# Substitutions in a minibinder against a DUF732 domain protein

The target was the DUF732 domain-containing protein from Epidermidibacterium keratini.

Target sequence: MKKFAAAALVVAPMMLLAGCSKPSQDELHKSLVDDAEAQGAPPEVATAFADCAAPKLYEELSASSLNTIVENGLGPDTKVSEDDKKAGDKIVADCVTEAGG

Starting binder sequence: SLKKLKRLLKKLLSIKVSKISKEVATTIFQTTQLVNVFNDSKEEDEEERERIIKIAEKAAEKALKEVEKAAKEEQN

Co-folded model of the target and the binder:
Amino acid sequence: MKKFAAAALVVAPMMLLAGCSKPSQDELHKSLVDDAEAQGAPPEVATAFADCAAPKLYEELSASSLNTIVENGLGPDTKVSEDDKKAGDKIVADCVTEAGG
Amino acid sequence: SLKKLKRLLKKLLSIKVSKISKEVATTIFQTTQLVNVFNDSKEEDEEERERIIKIAEKAAEKALKEVEKAAKEEQN
Repeated sequence: MKKFAAAALVVAPMMLLAGCSKPSQDELHKSLVDDAEAQGAPPEVATAFADCAAPKLYEELSASSLNTIVENGLGPDTKVSEDDKKAGDKIVADCVTEAGG
Repeated sequence: SLKKLKRLLKKLLSIKVSKISKEVATTIFQTTQLVNVFNDSKEEDEEERERIIKIAEKAAEKALKEVEKAAKEEQN
């Protein structure tokens, strides 16, 4: 019983009390806008990027990856799973192309 | 190619002008993100990747000409 509780605690720091809690889509959208503006994007471009990317990321990425993006920003150093990185990279490429165009 | 896009981005970031247009700022943002994304990309989407890179190269070349012109005018 004590070992079971300690083992659960060790696993929980992998994030997530089951990772049930996604950020809100508004939190994700705001994080994406802030990150794009910090990288020099004009506000209208940052908003267009986030309008494209936020719903797609919200739908396709795990709660763990979404929380990581909200907490640490979206960048090359953002640590997400390999599958989520592949999906996220495709979404980012599609949405930056749309936002500029 | 991605190598050419990286060279264009490096040139864009190295030129210091006091004011850049929204178009140049947008191009820098787009190019930075695409370089980051494609730096580790898998070859599964090579046709789409090359198409996006080619569009980005044209935009970056245009932005570089504008920044170089602006830098020259500030020097004078």

All structures and outcomes were computed rather than measured, with each effect derived by comparing predicted interfaces.

## Step 1: T32W, Q33E, E44N

For the T32W, Q33E, E44N variant, the predicted verdict was a greatly impaired binder. In the starting binder, helix 2 residue T32 grazed target Q39, while Q33 hydrogen-bonded to it and lay against target V96. Binder loop residue E44 formed a salt bridge with target K86, which neutral asparagine could not retain. The variant had no reliable pose, and the starting design remained the current lead.

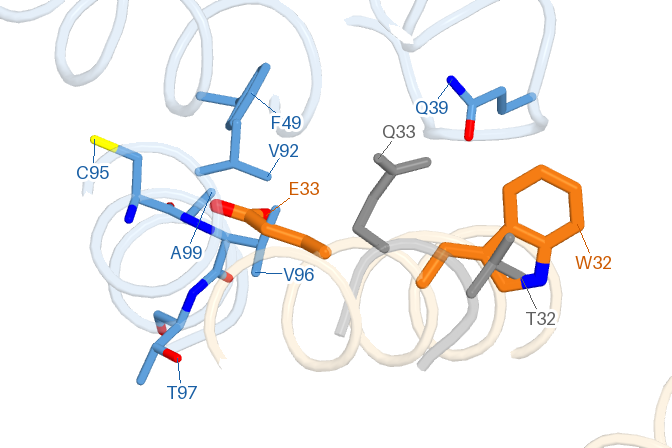
T32W and Q33E, laid onto the earlier pose near target Q39 and V96, with old side chains gray, new ones orange and target residues blue. The close-ups each come from a single predicted structure, whose polar contacts are dashed; the description keeps to bonds found in a majority of the models.

## Step 2: F29P, Q30E, E44R

Introducing F29P, Q30E and E44R gave much looser predicted binding. F29, in binder helix 2, had occupied a largely nonpolar patch formed by target A36, Q39, A41, V45, F49 and V96, and Q30 had hydrogen-bonded to the V96 backbone. The variant could not be placed confidently. Proline removed the ring and may have distorted the helix, while arginine reversed the charge facing target K86.

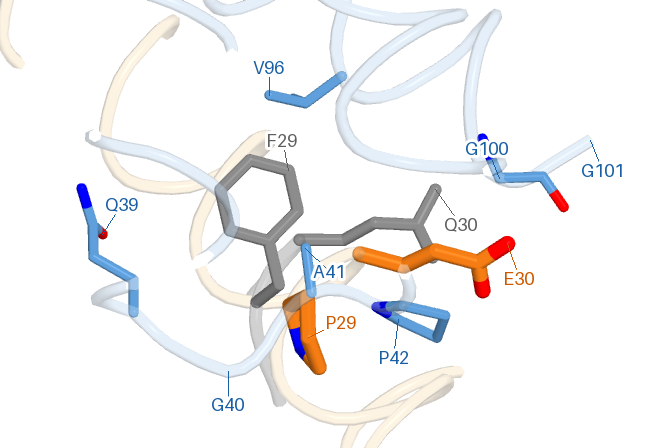
F29P and Q30E, laid onto the earlier pose near target Q39, A41 and V96.

## Step 3: L2E, Q30I

With L2E and Q30I, the binder was predicted to grip the target far worse. L2, in helix 1, had no consistent target contact. No dependable pose emerged, but the likelier cause lay at binder position 30, where an isoleucine side chain could not reproduce glutamine's hydrogen bond to the target V96 backbone.

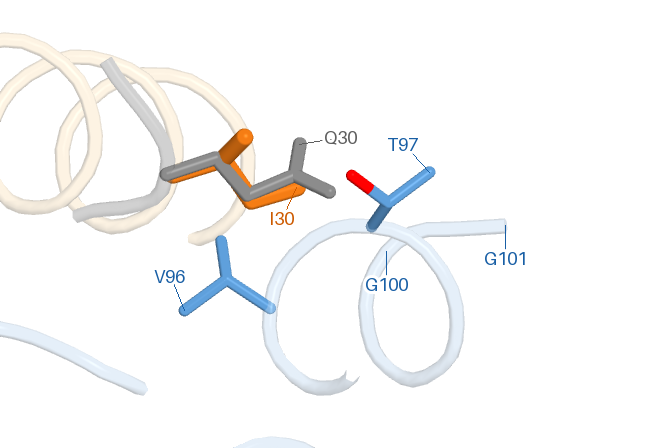
Q30I near target V96, T97 and G100.

## Step 4: T26M, Q33H, V37K

For predicted binding, T26M, Q33H and V37K were together highly detrimental. Along binder helix 2, T26 had touched target V45, Q33 had engaged Q39 and V96, and V37 had rested against D89 and V92. Lysine might have paired with target D89, but it also put a charge beside nonpolar V92. The uncertain pose left the cause unresolved.

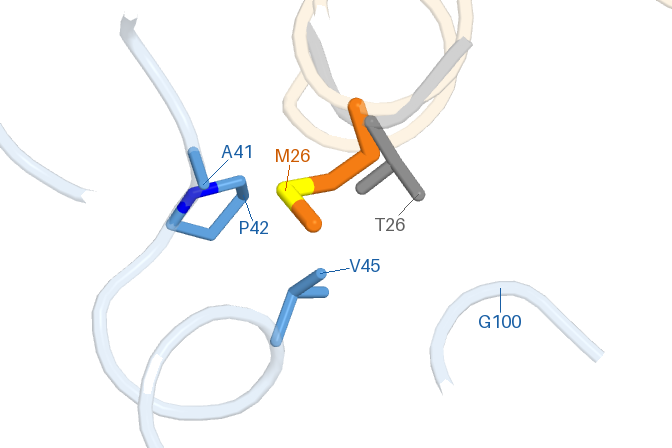
T26M, laid onto the earlier pose near target P42 and V45.

## Step 5: Q30Y, T32L, E44Y

The binder with Q30Y, T32L and E44Y was predicted to fall far short of the current lead, and its placement was unreliable. It gave up the glutamine bonded to the target V96 backbone and the glutamate paired with target K86, and enlarged the marginal residue beside target Q39. A tyrosine ring may have fitted poorly at binder position 30.

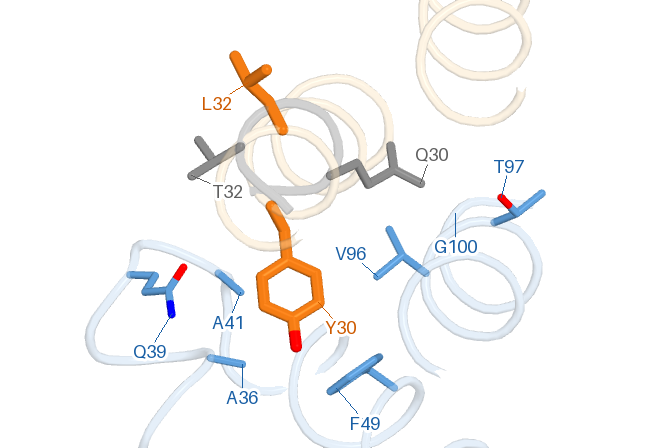
Q30Y and T32L near target Q39, V96 and T97.

## Step 6: K22V, V37I, F38V

The predicted verdict on K22V, V37I and F38V was an impaired binder. In helix 2, K22 had leaned on target P42 and V37 on target D89 and V92, whereas F38 made no regular contact. No trustworthy pose was obtained. Valine and isoleucine branch at the β-carbon and are only modest helix formers, so the substitutions may have weakened the helix.

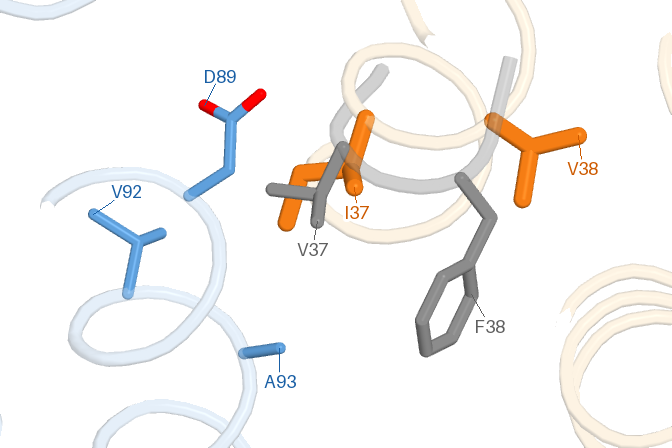
V37I and F38V near target D89, V92 and A93.

## Step 7: T32V, N36E, I52K

Introducing T32V, N36E and I52K loosened predicted binding sharply and left the pose uncertain. Binder T32 had only brushed target Q39, and N36, also in helix 2, had touched target loop residue P76. I52, in helix 3, had no steady contact with the target, so lysine there may have disturbed the binder's own packing.

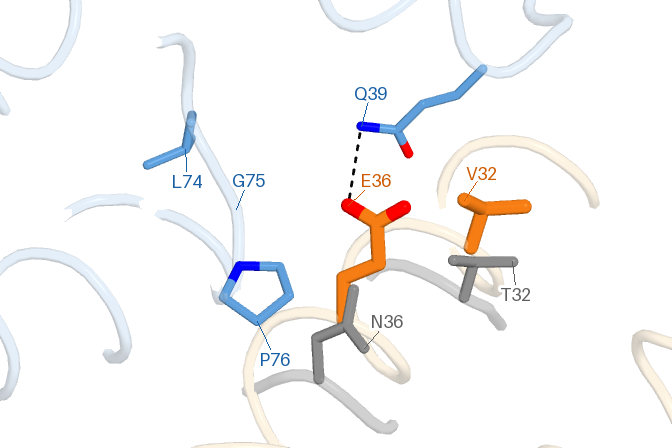
N36E and T32V near target Q39, L74 and P76.

## Step 8: Q33L, L34N

With Q33L and L34N, the modelled grip was far worse, and no reliable pose was found. The pair exchanged polar and nonpolar character at adjacent helix 2 positions. Leucine could not keep the hydrogen bond from binder Q33 to target Q39, and asparagine probably suited target A93 and V96 less well than L34 had.

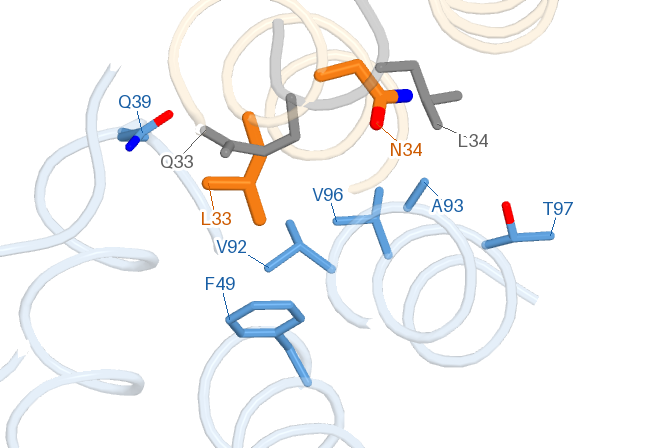
Q33L and L34N near target Q39, A93 and V96.

## Step 9: T32I, F38Y, Q75N

T32I, F38Y and Q75N were jointly detrimental to predicted binding, and the pose was uncertain. Binder T32 had made only glancing contact with target Q39, while F38 and Q75, the latter at the end of helix 3, had no persistent target contacts. The contacts did not explain the loss.

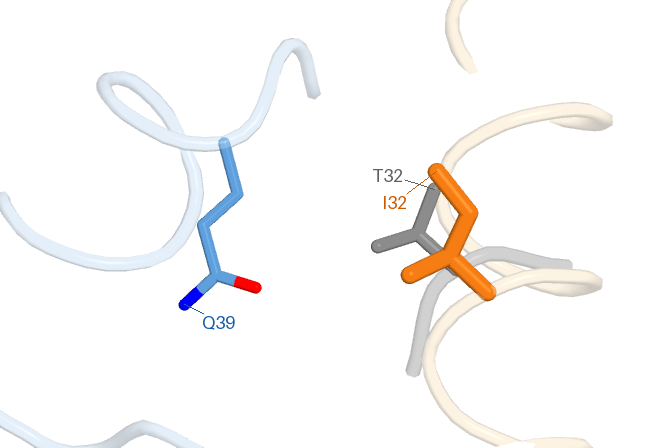
T32I beside target Q39.

## Step 10: F29Y, E44W

The binder with F29Y and E44W was predicted to outbind the current lead, and replaced it. Y29 kept the phenylalanine's contacts with target A36, Q39, A41, V45 and V96, though not F49. In the binder loop, W44 traded the salt bridge with target K86 for packing against D89, K90 and A93. Binder K22 lost contact with target P42.

A broad indole ring can cover the aliphatic portions of charged side chains, which may have outweighed an exposed salt bridge. Neither substitution was tested alone.

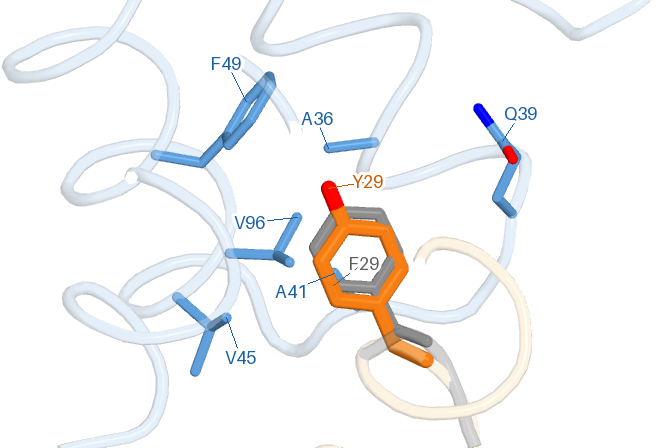
F29Y among target A36, Q39, A41, V45, F49 and V96.

## Step 11: Y29L, V37Y, E43D

For Y29L, V37Y and E43D, the computed verdict was a severely impaired binder with no dependable pose. Leucine removed the binder's ring from the patch around target A36, V45 and V96, and tyrosine may have crowded target D89 and V92. Aspartate shortened binder loop residue E43, which had been paired with target K86 in the current lead.

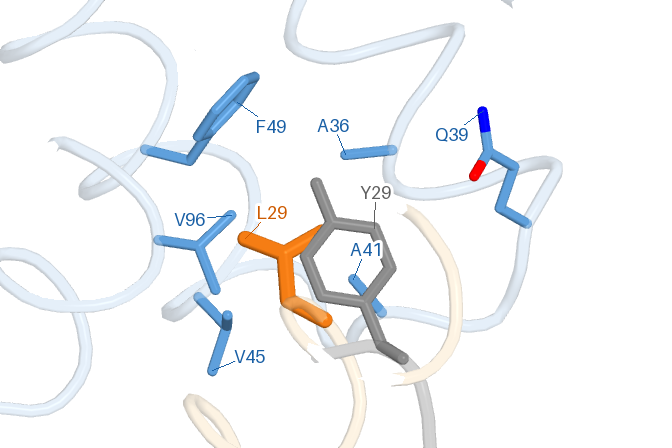
Y29L near target A36, A41, V45 and V96.

## Step 12: F38Y, E43D, I55K

Introducing F38Y, E43D and I55K gave tighter predicted binding, and this variant became the current lead. In binder helix 3, I55 had made no steady target contact, but K55 formed a salt bridge with target D94. Position 38 still had no regular contact, and D43 lost the pairing with target K86.

Elsewhere, binder E48 paired with K86 and no longer sat close to the like-charged D94. Binder W44 gained K86 and lost A93, while D40 came near the like-charged target D89. Better charge matching around D94 plausibly contributed, although K55 was not isolated.

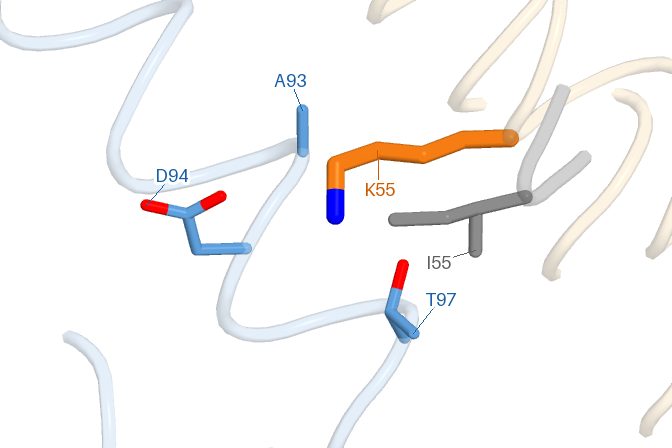
I55K near target A93, D94 and T97, with the old binder laid onto the new pose.

## Step 13: K22L, Q30R, L34I

With K22L, Q30R and L34I, the binder was expected to grip far worse, and its placement was uncertain. Leucine could not keep the salt bridge that binder K22 by then made with target E44. Arginine, though a hydrogen-bond donor, may have been too long to replace Q30 at the target V96 backbone. Isoleucine reshaped the side chain facing target A93.

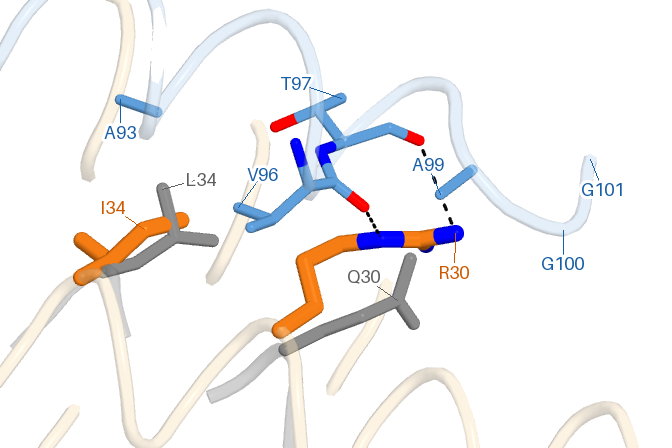
Q30R and L34I near target A93, V96 and T97.

## Step 14: D40K, E48D

D40K and E48D were together about neutral for predicted binding and were not carried forward. D40, in binder helix 2, had paired with target K85 while lying near the like-charged D89; K40 paired with D89 instead. The shorter D48 kept the salt bridge to target K90 but not K86. Binder K22 regained target P42, and V37 lost V92. The gains and losses may have cancelled.

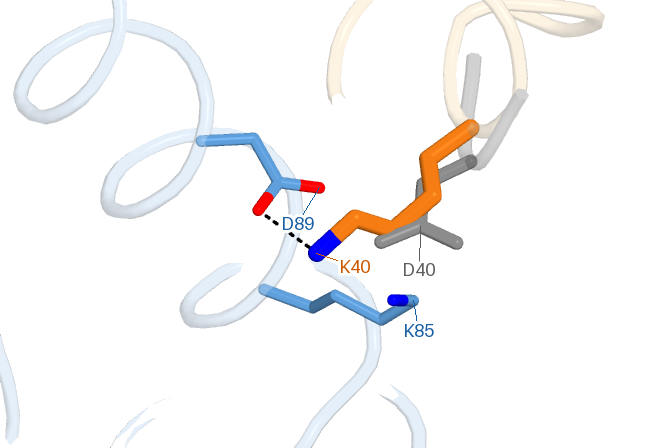
D40K near target K85 and D89.

## Step 15: Y29L, K55L

The binder with Y29L and K55L was predicted to underperform the current lead. L29 still touched target Q39 and A41 but no longer reached A36, V45 or V96. L55 merely skimmed target A93, D94 and T97, without the salt bridge, and binder V37 lost V92.

New contacts from binder K22 to target P42, and from Q30 and K62 to target G100, did not compensate. The result was consistent with a preference for a ring at position 29, a positive charge at 55, or both.

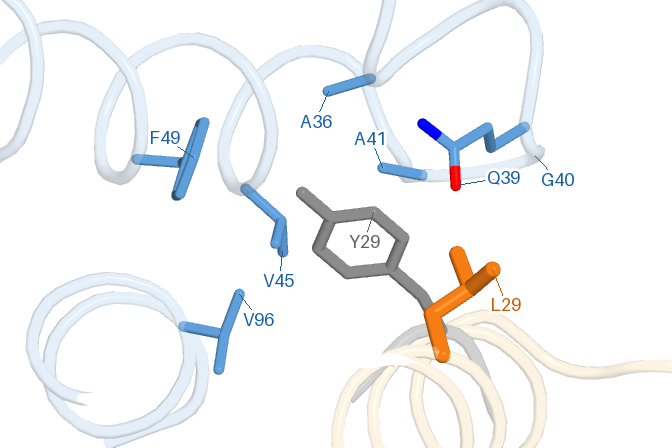
Y29L near target A36, Q39, A41, V45 and V96.

## Step 16: A25W, T26Y, D40Y

The predicted verdict on A25W, T26Y and D40Y was a greatly impaired binder that could not be positioned reliably. The small helix 2 residues A25 and T26 had sat against target P42 and V45, respectively, where large rings probably lacked room. Tyrosine also removed the charge that had paired binder D40 with target K85.

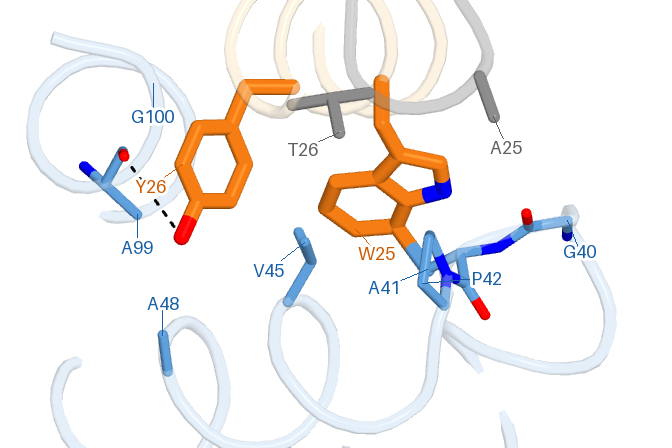
T26Y and A25W near target P42 and V45.

## Step 17: Q33R, D40A, I53L

Introducing Q33R, D40A and I53L tightened predicted binding, and the variant became the current lead. Binder Q33 had hydrogen-bonded to target Q39 and touched V96. R33 lay along Q39, V92 and V96, formed a salt bridge with D35 and hydrogen-bonded to the L74 backbone. Arginine's long stem and charged tip appeared to suit this partly nonpolar, partly polar site.

Binder A40 only grazed target D89, shedding both the nearby like charge and the K85 salt bridge. Position 53, in helix 3, had no steady contact before or after. Binder K22 regained target P42, while E48 lost its salt bridges to K86 and K90. R33 was the likeliest contributor, but was not tested separately.

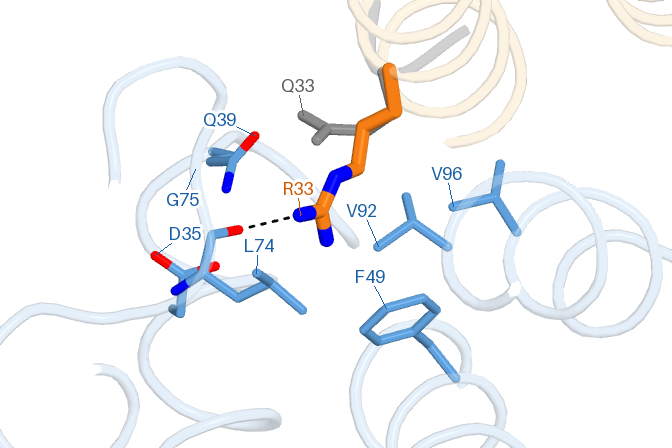
Q33R among target D35, Q39, L74, V92 and V96.

## Step 18: T26M, Y29W, L34W

With T26M, Y29W and L34W, the predicted grip was far worse. Each larger helix 2 side chain nevertheless kept its target contacts and extended them: M26 to G100, W29 to F49 and W34 to T97. Binder V37 gained target A93, and E48 exchanged packing against K90 for a salt bridge. Both R33 and V37 lost target V92, suggesting that the bulk shifted the helix, although the contacts did not fully explain so large a decline.

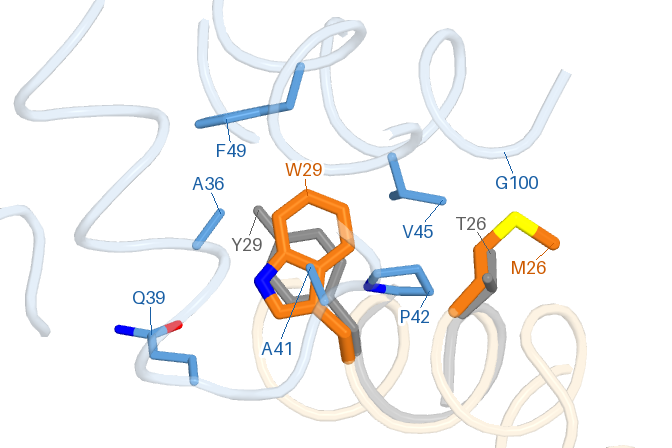
Y29W and T26M near target A36, V45, F49 and G100.

## Step 19: A25K, Y29R

For predicted binding, A25K and Y29R were highly detrimental, and no reliable pose remained. Binder A25 had rested against target P42, and Y29 had covered the patch around target A41, V45 and V96. Long, charged side chains probably found no compensating partner on this largely nonpolar surface.

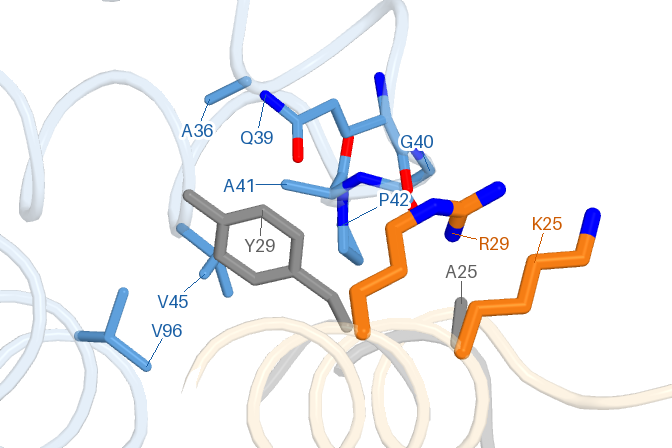
Y29R and A25K, laid onto the earlier pose near target A41, P42, V45 and V96.

## Final design

The best design came from step 17 and carried F29Y, Q33R, F38Y, D40A, E43D, E44W, I53L and I55K. It was predicted to bind far better than the starting design, with a confidently modelled interface.

Final binder sequence: SLKKLKRLLKKLLSIKVSKISKEVATTIYQTTRLVNVYNASKDWDEEERERILKKAEKAAEKALKEVEKAAKEEQN

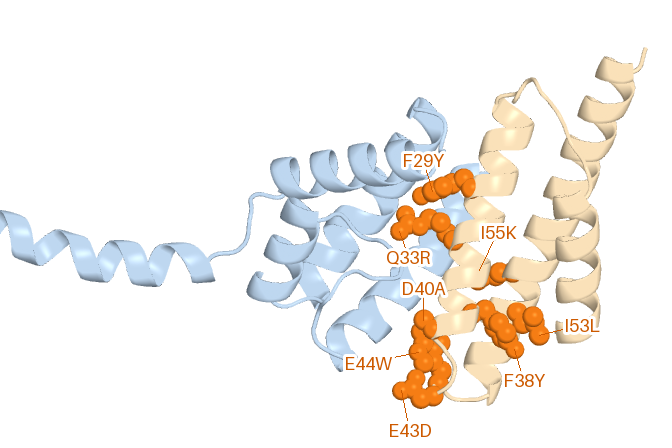
The whole final complex, with the target pale blue, the binder pale orange and side chains differing from the start as orange spheres.

## What the predictions favored

Because substitutions came in groups, these preferences were inferences. Binder helix 2 carried most of the interface. The predictions favored a tyrosine or phenylalanine ring at position 29, against target A36, A41, V45 and V96, with small residues at 25 and 26 facing P42 and V45. Glutamine suited position 30, bonding to the V96 backbone, and every variant replacing it fared far worse. Arginine at 33 reached target D35 and L74, while leucine at 34 and valine at 37 covered A93, V96 and V92.

Around this core, the predictions favored binder W44 against target K86, D89 and K90, and positive charges facing acidic residues: binder K22 with target E44, and binder R51 and K55 with target D94. Position 40 accepted lysine or alanine. A like-charge pair remained between binder D43 and target E82.

The predictions disfavored variants with added bulk at binder positions 25, 26, 34 or 37, with proline, leucine, arginine or tryptophan at 29, or without the glutamine at 30.